# Fitting a nanobody to a putative sensory transduction regulator

The nanobody covers a patch of β-strands and loops on its target, a putative sensory transduction regulator from Alphaproteobacteria. The patch includes a valine-bearing turn flanked by aspartates, with aromatic side chains nearby.

Target sequence: MKALSFALVAAFLPLPALAQTIGNSTAEAPLIKASAPEDVASEMQRLGYRAQLTTDNVGDPQIKSAAGGSNFLVWFYDCQDGNECGSIQFSVGFDTPSGLDLAVANEWNQQNRYGKAHLDDERDPYVQMDIAINGGMSPELFADNLKLWEDIVARFKQHIDW

Starting nanobody: EVQLLESGGGLVQPGGSLRLSCAASGRTFNTYAMAWFRQAPGKERELVSEILRNGNINYADSVKGRFTISRDNSKNTLYLQMNSLKPEDTAVYYCNALTKSPGRISSYWGQGTLVTVSS

Structure prediction before any mutation:
């Protein structure tokens, strides 16, 4: 029995569509970096948060925002001459009529893994969440951290009877 | 802890000049935001000039073109060159330093130096 092998020559068309991913947004998922405060503010806005970029009193970037029904600040840290910042902190304080007992802050810190609490010199409560992003953070992880922060703010307000 | 000591105040005629100095303590002077404030009798303390960590310099409108802020990091010293002095510049002048720590900015003040502009 003679087997006739027929070699099929497949024509290789160039696949221009290997770069034809649907939409440009997948090619534009850049990391969120503290060294680019405008990009931090823009990503917060894209995620539906108010984000006003400004400058703090020492000349570092700062963002004014709101979450969990309260205004909060984004502080920038590890900056060189007001630039090239390496990390951010979400921070909110509450101006209470008489201040709180220190035990309120200590109880929060014992009961919660995220959001460090303290009282200022007037015994007004603060909760803060630091984010070390000096290599950049994916937009998805940044969104997760903002959602976590929103939940922290809401739970902290309930904890202090705000 | 930052300690600040002003000097160079005194009595001067209108149109004259003075140079204020502020000697600062601390090993990280180059990281401070520094400022001059003044307080005239019966008035609130007001910003005169500042130099921020990013190198930005700001002046109150009342002193622009007449006053110059500068710093010498090798001497841990802030300066205010005051030219074309006017009677309304009469005040106690205070040196101010701002330092930044987690979640707060701390402010430190000198005791002040008196500037009197009078005939």
């Amino acid at each position: 029995m003679k087997a006739l092998s027929f070699a099929l020559v497949a024509a290789f068309l160039p696949l221009p569509a290997l770069a034809q991913t649907i939409g440009n947004s997948t090619a534009e998922a850049p990391l969120i970096k503290a060294s680019a405060p405008e990009d931090v503010a823009s990503e917060m806005q894209r995620l539906g948060y108010r984000a006003q970029l400004t400058t703090d009193n020492v000349g570092d970037p700062q963002i004014k925002s709101a979450a969990g029904g309260s205004n909060f600040l984004v502080w920038f840290y590890d900056c060189q001459d007001g630039n090239e910042c390496g990390s951010i902190q979400f921070s909110v304080g509450f101006d209470t009529p008489s201040g709180l007992d220190l035990a309120v802050a200590n109880e929060w810190n014992q009961q919660n893994r995220y959001g460090k609490a303290h009282l200022d010199d007037e015994r007004d409560p603060y909760v803060q969440m630091d984010i070390a992003i000096n290599g950049g953070m994916s937009p998805e992880l940044f969104a997760d951290n903002l959602k976590l922060w929103e939940d922290i703010v809401a739970r902290f307000k309930q904890h202090i009877d705000w | 802890e930052v300690q600040l000591l002003e000097s160079g105040g005194g009595l001067v005629q209108p149109g004259g000049s003075l140079r204020l100095s502020c000697a600062a303590s601390g090993r990280t002077f180059n990281t401070y935001a520094m400022a001059w404030f003044r307080q005239a009798p019966g008035k609130e303390r007001e910003l005169v000039s500042e130099i921020l960590r990013n190198g930005n310099i700001n002046y109150a409108d009342s002193v622009k073109g007449r006053f110059t802020i500068s710093r010498d990091n090798s001497k841990n010293t802030l300066y205010l060159q005051m030219n074309s002095l006017k009677p309304e510049d009469t005040a106690v002048y205070y040196c101010n330093a701002l330092t930044k720590s987690p979640g707060r900015i701390s402010s430190y003040w000198g005791q002040g130096t008196l500037v009197t502009v009078s005939s």

All structures and binding outcomes here are computed predictions, not measurements. Numbering is sequential along each chain, following no antibody scheme. Target residues are identified as such; all others belong to the binder. Each mutant is made from the current lead, initially the starting nanobody, and only improvements carry forward.

## 1. Mutant L98V

L98V is predicted to loosen the binder's hold. In CDR3, Leu98 rests against target Asn57 and Val58. Valine keeps only the latter contact, and Ile105 loses its packing against target Asp56 and Val58. A short, β-branched side chain may unsettle the loop here.

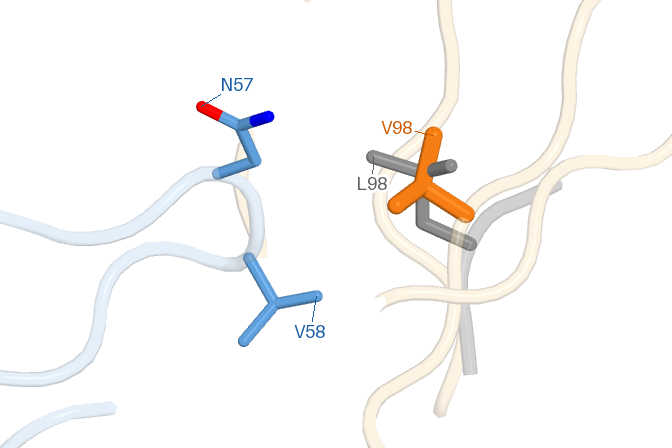
L98V beside target Asn57 and Val58, with the old side chain gray, the new one orange and target residues blue. Throughout, dashed lines are the polar contacts of just the one model drawn; only those that persist from model to model count as bonds in the text.

## 2. Mutant L98F/K100Y/R104S/I105M

Once L98F/K100Y/R104S/I105M is introduced, predicted binding is far looser, and no reliable pose emerges. In the lead, Lys100 forms salt bridges with target Asp56 and Asp60. Uncharged tyrosine cannot replace them, a plausible cost among these CDR3 changes.

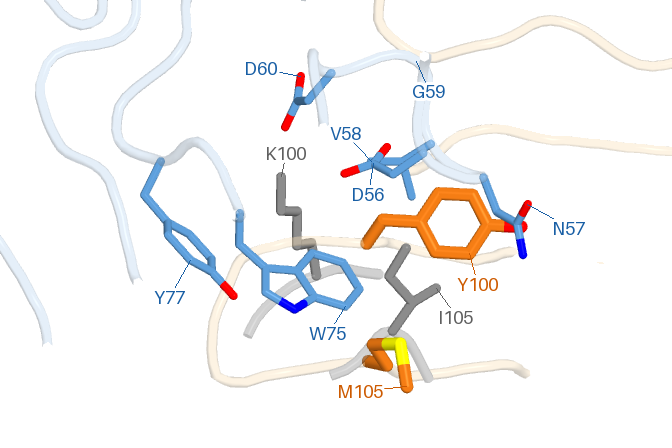
K100Y and I105M laid onto the lead's pose, near target Asp56, Asp60 and Trp75.

## 3. Mutant L52Y/L98F/P102E/I105D

The L52Y/L98F/P102E/I105D mutant is expected to engage the target far less strongly than the current lead. Its placement is uncertain, but replacing Ile105 with aspartate would put negative charge beside target Asp56 and remove hydrophobic contact with target Trp75.

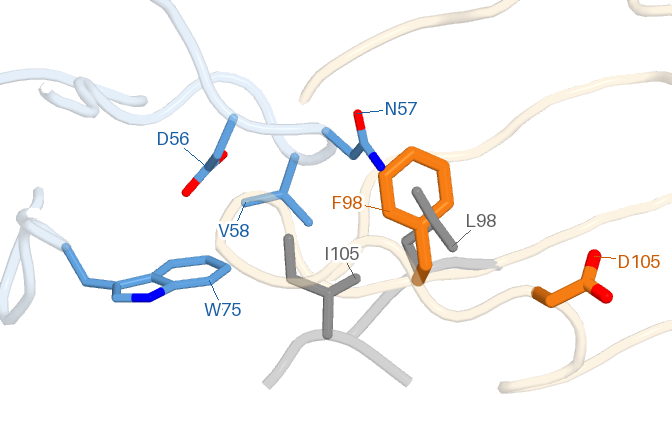
I105D and L98F laid onto the lead's pose, near target Asp56, Asn57, Val58 and Trp75.

## 4. Mutant L52P/L98F/P102W

L52P/L98F/P102W shows greatly reduced predicted binding, without a dependable pose. Leu52 in CDR2 normally covers target Val58 and Gly59, and proline might distort that loop. L98F recurs from mutants 2 and 3, making it suspect without isolating its effect.

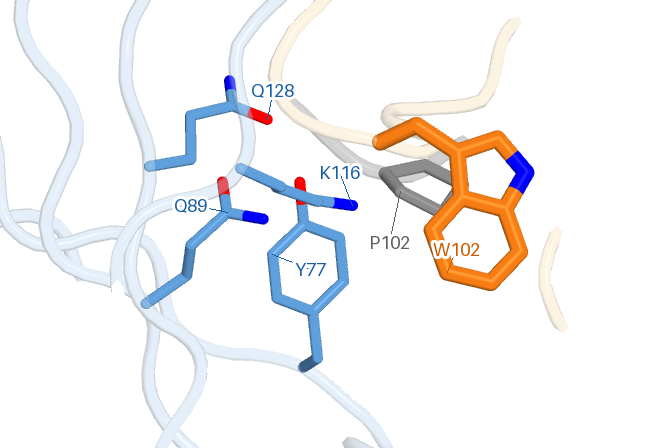
P102W with target Tyr77, Gln89, Lys116 and Gln128.

## 5. Mutant L98K

With L98K, predicted affinity rises, and this mutant becomes the current lead. Lysine only grazes target Asn57 and Val58, where leucine packed, so the contacts do not explain the gain. Its positive charge may complement the aspartates flanking the target's turn.

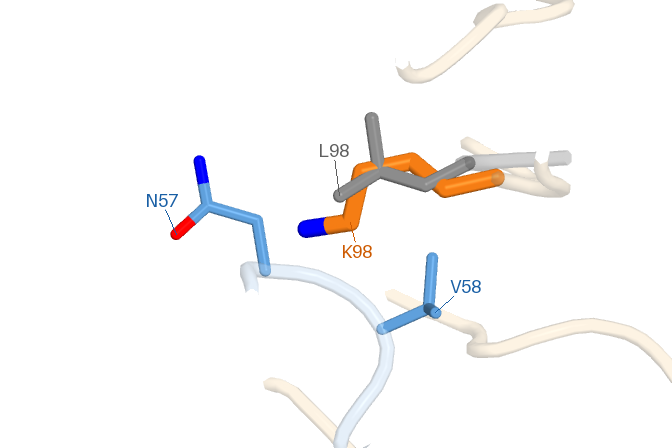
L98K beside target Asn57 and Val58.

## 6. Mutant S106Y

S106Y leaves the predicted hold about the same. Neither serine nor tyrosine at this CDR3 position makes lasting contact with the target, and the lead keeps Ser106.

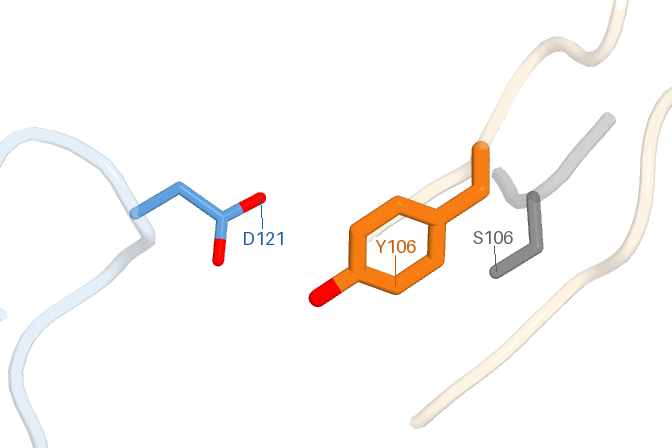
S106Y with target Asp121.

## 7. Mutant R53L/S101P/I105F

Once R53L/S101P/I105F is introduced, the nanobody is predicted to bind more loosely. Leu53 in CDR2 preserves arginine's backbone hydrogen bond to target Val58 but loses the salt bridge to target Asp60. Pro101 loses serine's backbone bond to target Tyr77. Phe105 adds packing against target Asp56, apparently too little to compensate.

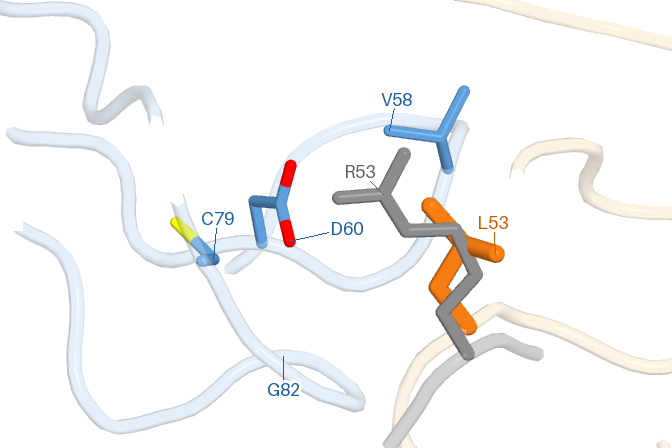
R53L with target Val58, Asp60, Cys79 and Gly82.

## 8. Mutant L52E/R104K/I105F

The modelled L52E/R104K/I105F mutant engages the target far less strongly than the current lead and cannot be placed reliably. Arg104 only brushes the target in the lead, so a likelier cause is the exchange of hydrophobic Leu52 for a carboxylate beside the acidic turn.

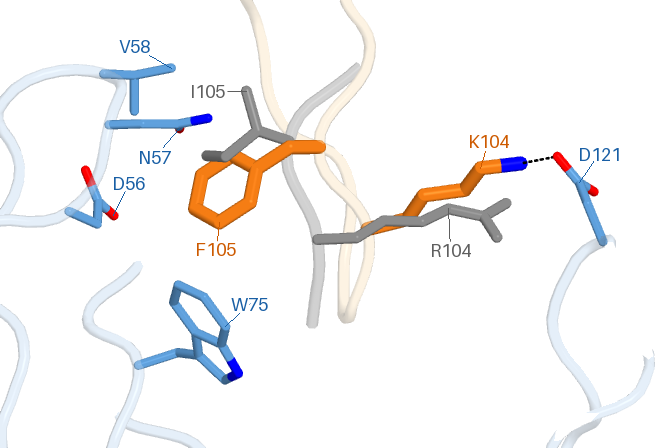
I105F and R104K with target Asn57, Val58, Trp75 and Asp121.

## 9. Mutant L52E/R53H/K100T/I105V

L52E/R53H/K100T/I105V shows sharply reduced predicted binding, with no trustworthy pose. It removes Arg53 and Lys100, both partners of target Asp60, while adding an acid. Charge complementarity probably suffers.

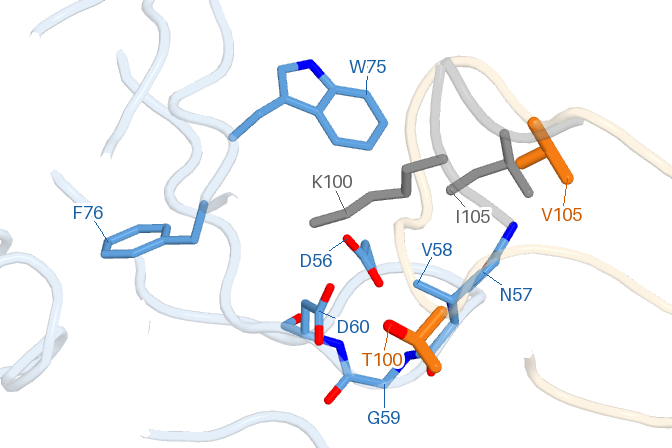
K100T and I105V laid onto the lead's pose, near target Asp56, Asp60 and Trp75.

## 10. Mutant L52M/G103Y/R104M

With L52M/G103Y/R104M, predicted affinity falls steeply, and the new contacts are uncertain. In the lead, the Gly103 backbone hydrogen-bonds to target Tyr77 and Gln89. A bulky tyrosine may prevent that close approach, although either methionine could contribute.

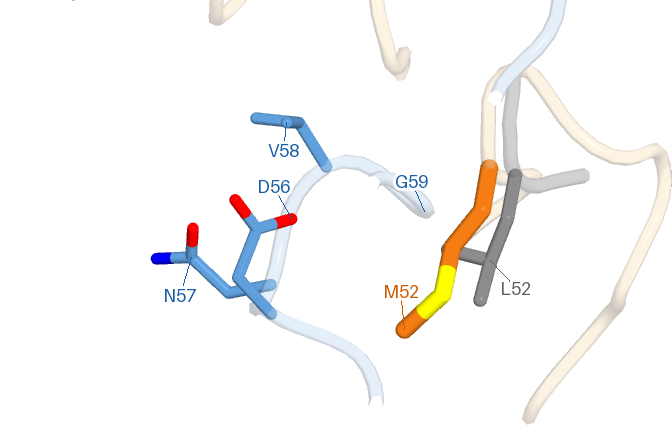
L52M beside target Asp56, Asn57, Val58 and Gly59.

## 11. Mutant N54T/K98R/K100H

N54T/K98R/K100H makes the predicted hold much looser. Thr54 loses asparagine's hydrogen bond to the target Gly59 backbone, and Arg98 makes no stable contact. His100 trades lysine's salt bridges and packing for a backbone bond to target Asn57, while Ile105 leaves target Trp75. Shorter and mostly neutral, histidine seems a poor substitute for lysine.

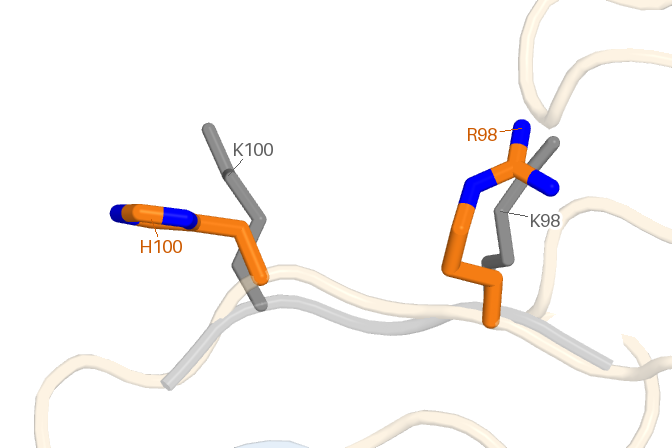
K100H and K98R, with the old binder laid onto the new pose and no target residue close enough to draw.

## 12. Mutant N30S/P102N/I105Y

Once N30S/P102N/I105Y is introduced, predicted binding tightens, and all three mutations enter the current lead. Where Pro102 merely skimmed the strands, Asn102 hydrogen-bonds through its side chain to target Gln89, Lys116 and Gln128, and through its backbone to target Tyr77 and Gln128. Tyr105 retains isoleucine's packing and adds a bond to the target Asn57 backbone. Ser30 in CDR1 just grazes target Asp81.

Elsewhere, Arg53 gains a bond to the target Cys79 backbone, and Lys98 bonds to the target Asn57 backbone and packs against target Val58. Ser101 loses its bond to target Tyr77. The new polar network plausibly explains the gain, though no mutation is tested alone.

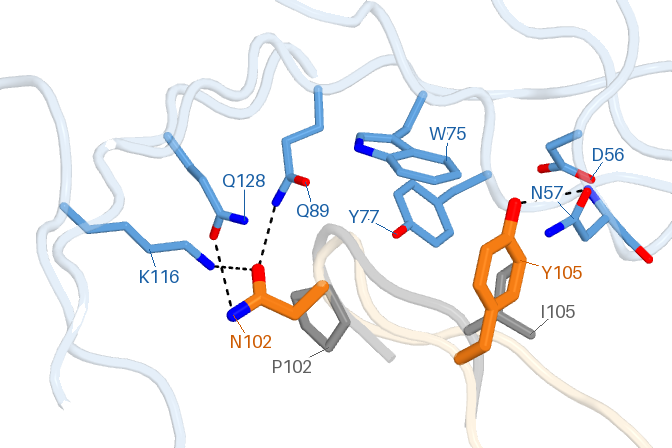
I105Y and P102N with target Asn57, Trp75, Tyr77, Gln89, Lys116 and Gln128.

## 13. Mutant N54Y/S101L/Y105H

The N54Y/S101L/Y105H mutant is predicted to engage far less strongly than the current lead, and its pose is unresolved. Tyrosine may be too large for Asn54's place against target Gly59, and histidine may not reproduce Tyr105's bond to target Asn57.

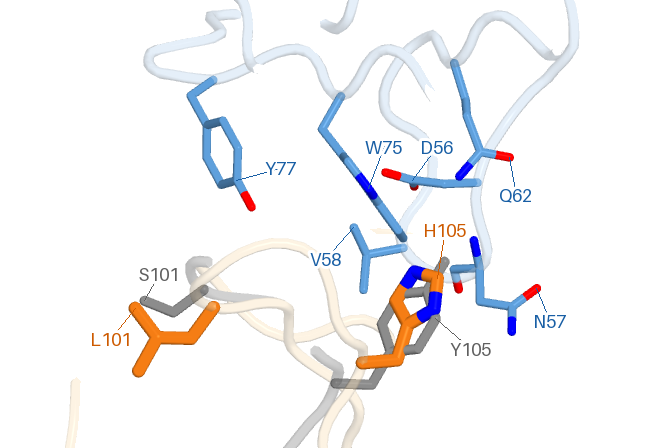
Y105H and S101L with target Asn57, Val58, Trp75 and Tyr77.

## 14. Mutant L52K/N54H/K100Q/R104H

L52K/N54H/K100Q/R104H shows much weaker computed binding and no credible pose. In the current lead, Arg104 pairs with target Asp121, and Lys100 with target Asp56 and Asp60. Glutamine and histidine probably forfeit these salt bridges.

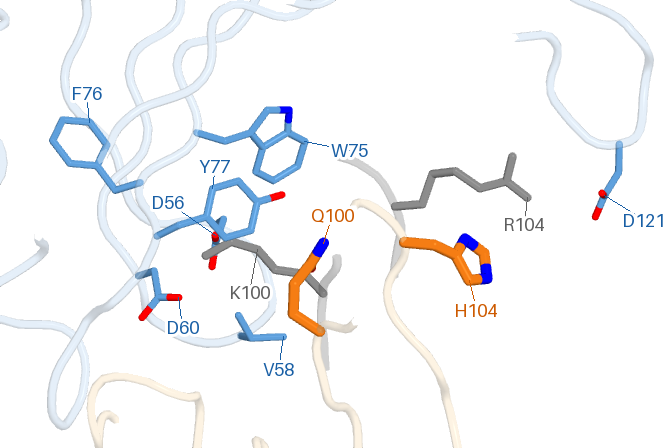
K100Q and R104H laid onto the lead's pose, near target Asp56, Asp60 and Asp121.

## 15. Mutant K98L/S101P/N102R/Y105I

With K98L/S101P/N102R/Y105I, predicted affinity falls sharply. Leu98 and Ile105 lose the hydrogen bonds to target Asn57 and much of the packing. Arg102 keeps only a backbone bond to target Gln128, and Arg104 parts from target Asp121. A long cation may fit poorly beside target Lys116.

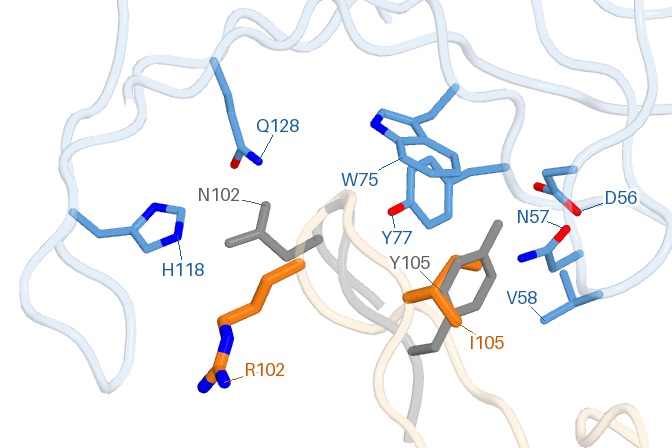
N102R and Y105I with target Asn57, Trp75, Tyr77 and Gln128.

## 16. Mutant A33V/L52F/R53Y/R104L

A33V/L52F/R53Y/R104L greatly loosens the predicted hold, leaving the pose in doubt. Ala33 in CDR1, Leu52 and Arg53 all adjoin target Val58, where bulkier groups may crowd. The arginines that pair with target Asp60 and Asp121 are also gone.

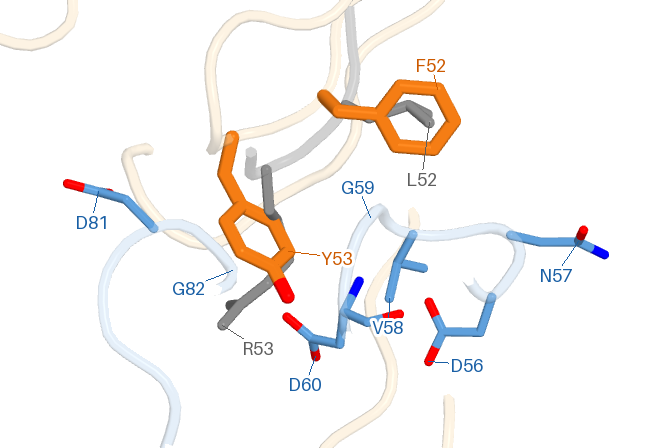
R53Y and L52F laid onto the lead's pose, near target Val58, Gly59 and Asp60.

## 17. Mutant R53H/N54S/R104P

Once R53H/N54S/R104P is introduced, the nanobody is expected to bind far more loosely, with no settled pose. The same arginines disappear, this time without added bulk, suggesting that their charges matter. Proline may also distort CDR3.

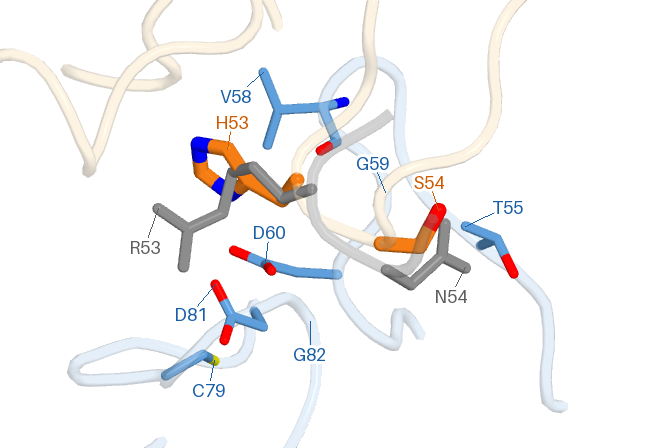
R53H and N54S with target Val58, Gly59, Asp60 and Cys79.

## 18. Mutant T31L/S101M/R104K/S106Y

The T31L/S101M/R104K/S106Y mutant is predicted to engage more strongly than the current lead, and replaces it. Lys104 preserves the salt bridge to target Asp121. Met101, like serine, only brushes target Tyr77, while Leu31 and Tyr106 make no persistent contact. Arg53 gains packing against target Asp60, but Asn102 loses its side-chain bond to target Gln128. These shifts do not clearly explain the gain.

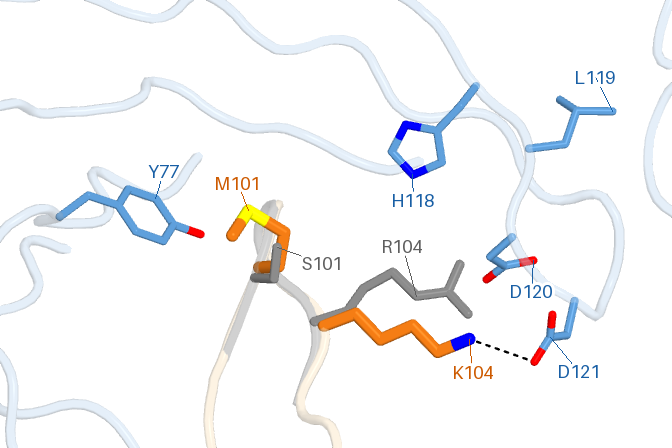
R104K and S101M with target Tyr77, His118 and Asp121.

## The final design

Mutant 18 is the best overall, with predicted binding far stronger than the starting nanobody's. It carries N30S/T31L/L98K/S101M/P102N/R104K/I105Y/S106Y, and its interface is modelled with confidence.

Final sequence: EVQLLESGGGLVQPGGSLRLSCAASGRTFSLYAMAWFRQAPGKERELVSEILRNGNINYADSVKGRFTISRDNSKNTLYLQMNSLKPEDTAVYYCNAKTKMNGKYYSYWGQGTLVTVSS

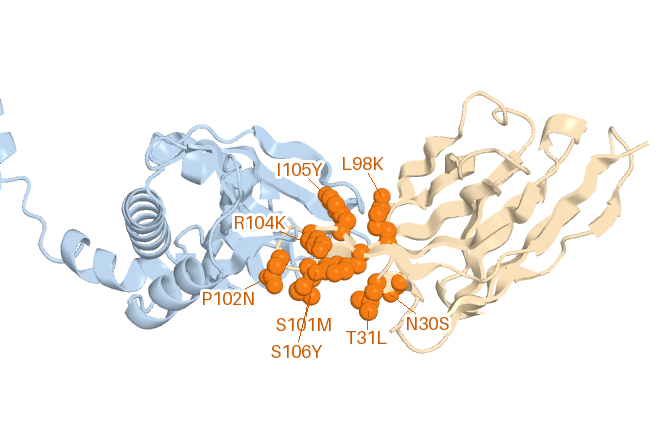
The final complex, with the target pale blue, the binder pale orange and side chains that differ from the start as orange spheres.

## What this target wants from a binder

The predictions favor a binder that surrounds target Val58 and meets the target's aspartates with positive charge. Ala33 and Leu52 supply compact hydrophobic packing. Arg53 pairs with target Asp60, Lys100 with target Asp56 and Asp60, and lysine or arginine at 104 with target Asp121. Lysine at 98 is the only improvement shown in isolation.

Along the strands, the favored designs place a small hydrogen-bonding amide at 102 and keep glycine at 103. Tyrosine at 105 both packs against target Trp75 and bonds to the turn's backbone.

The predictions disfavor valine at 98. They also count against acids at 52 or 105, aromatic bulk at 52, 98 or 103, and loss of charge at 53, 100 or 104, although these warnings are inferred from combined mutations.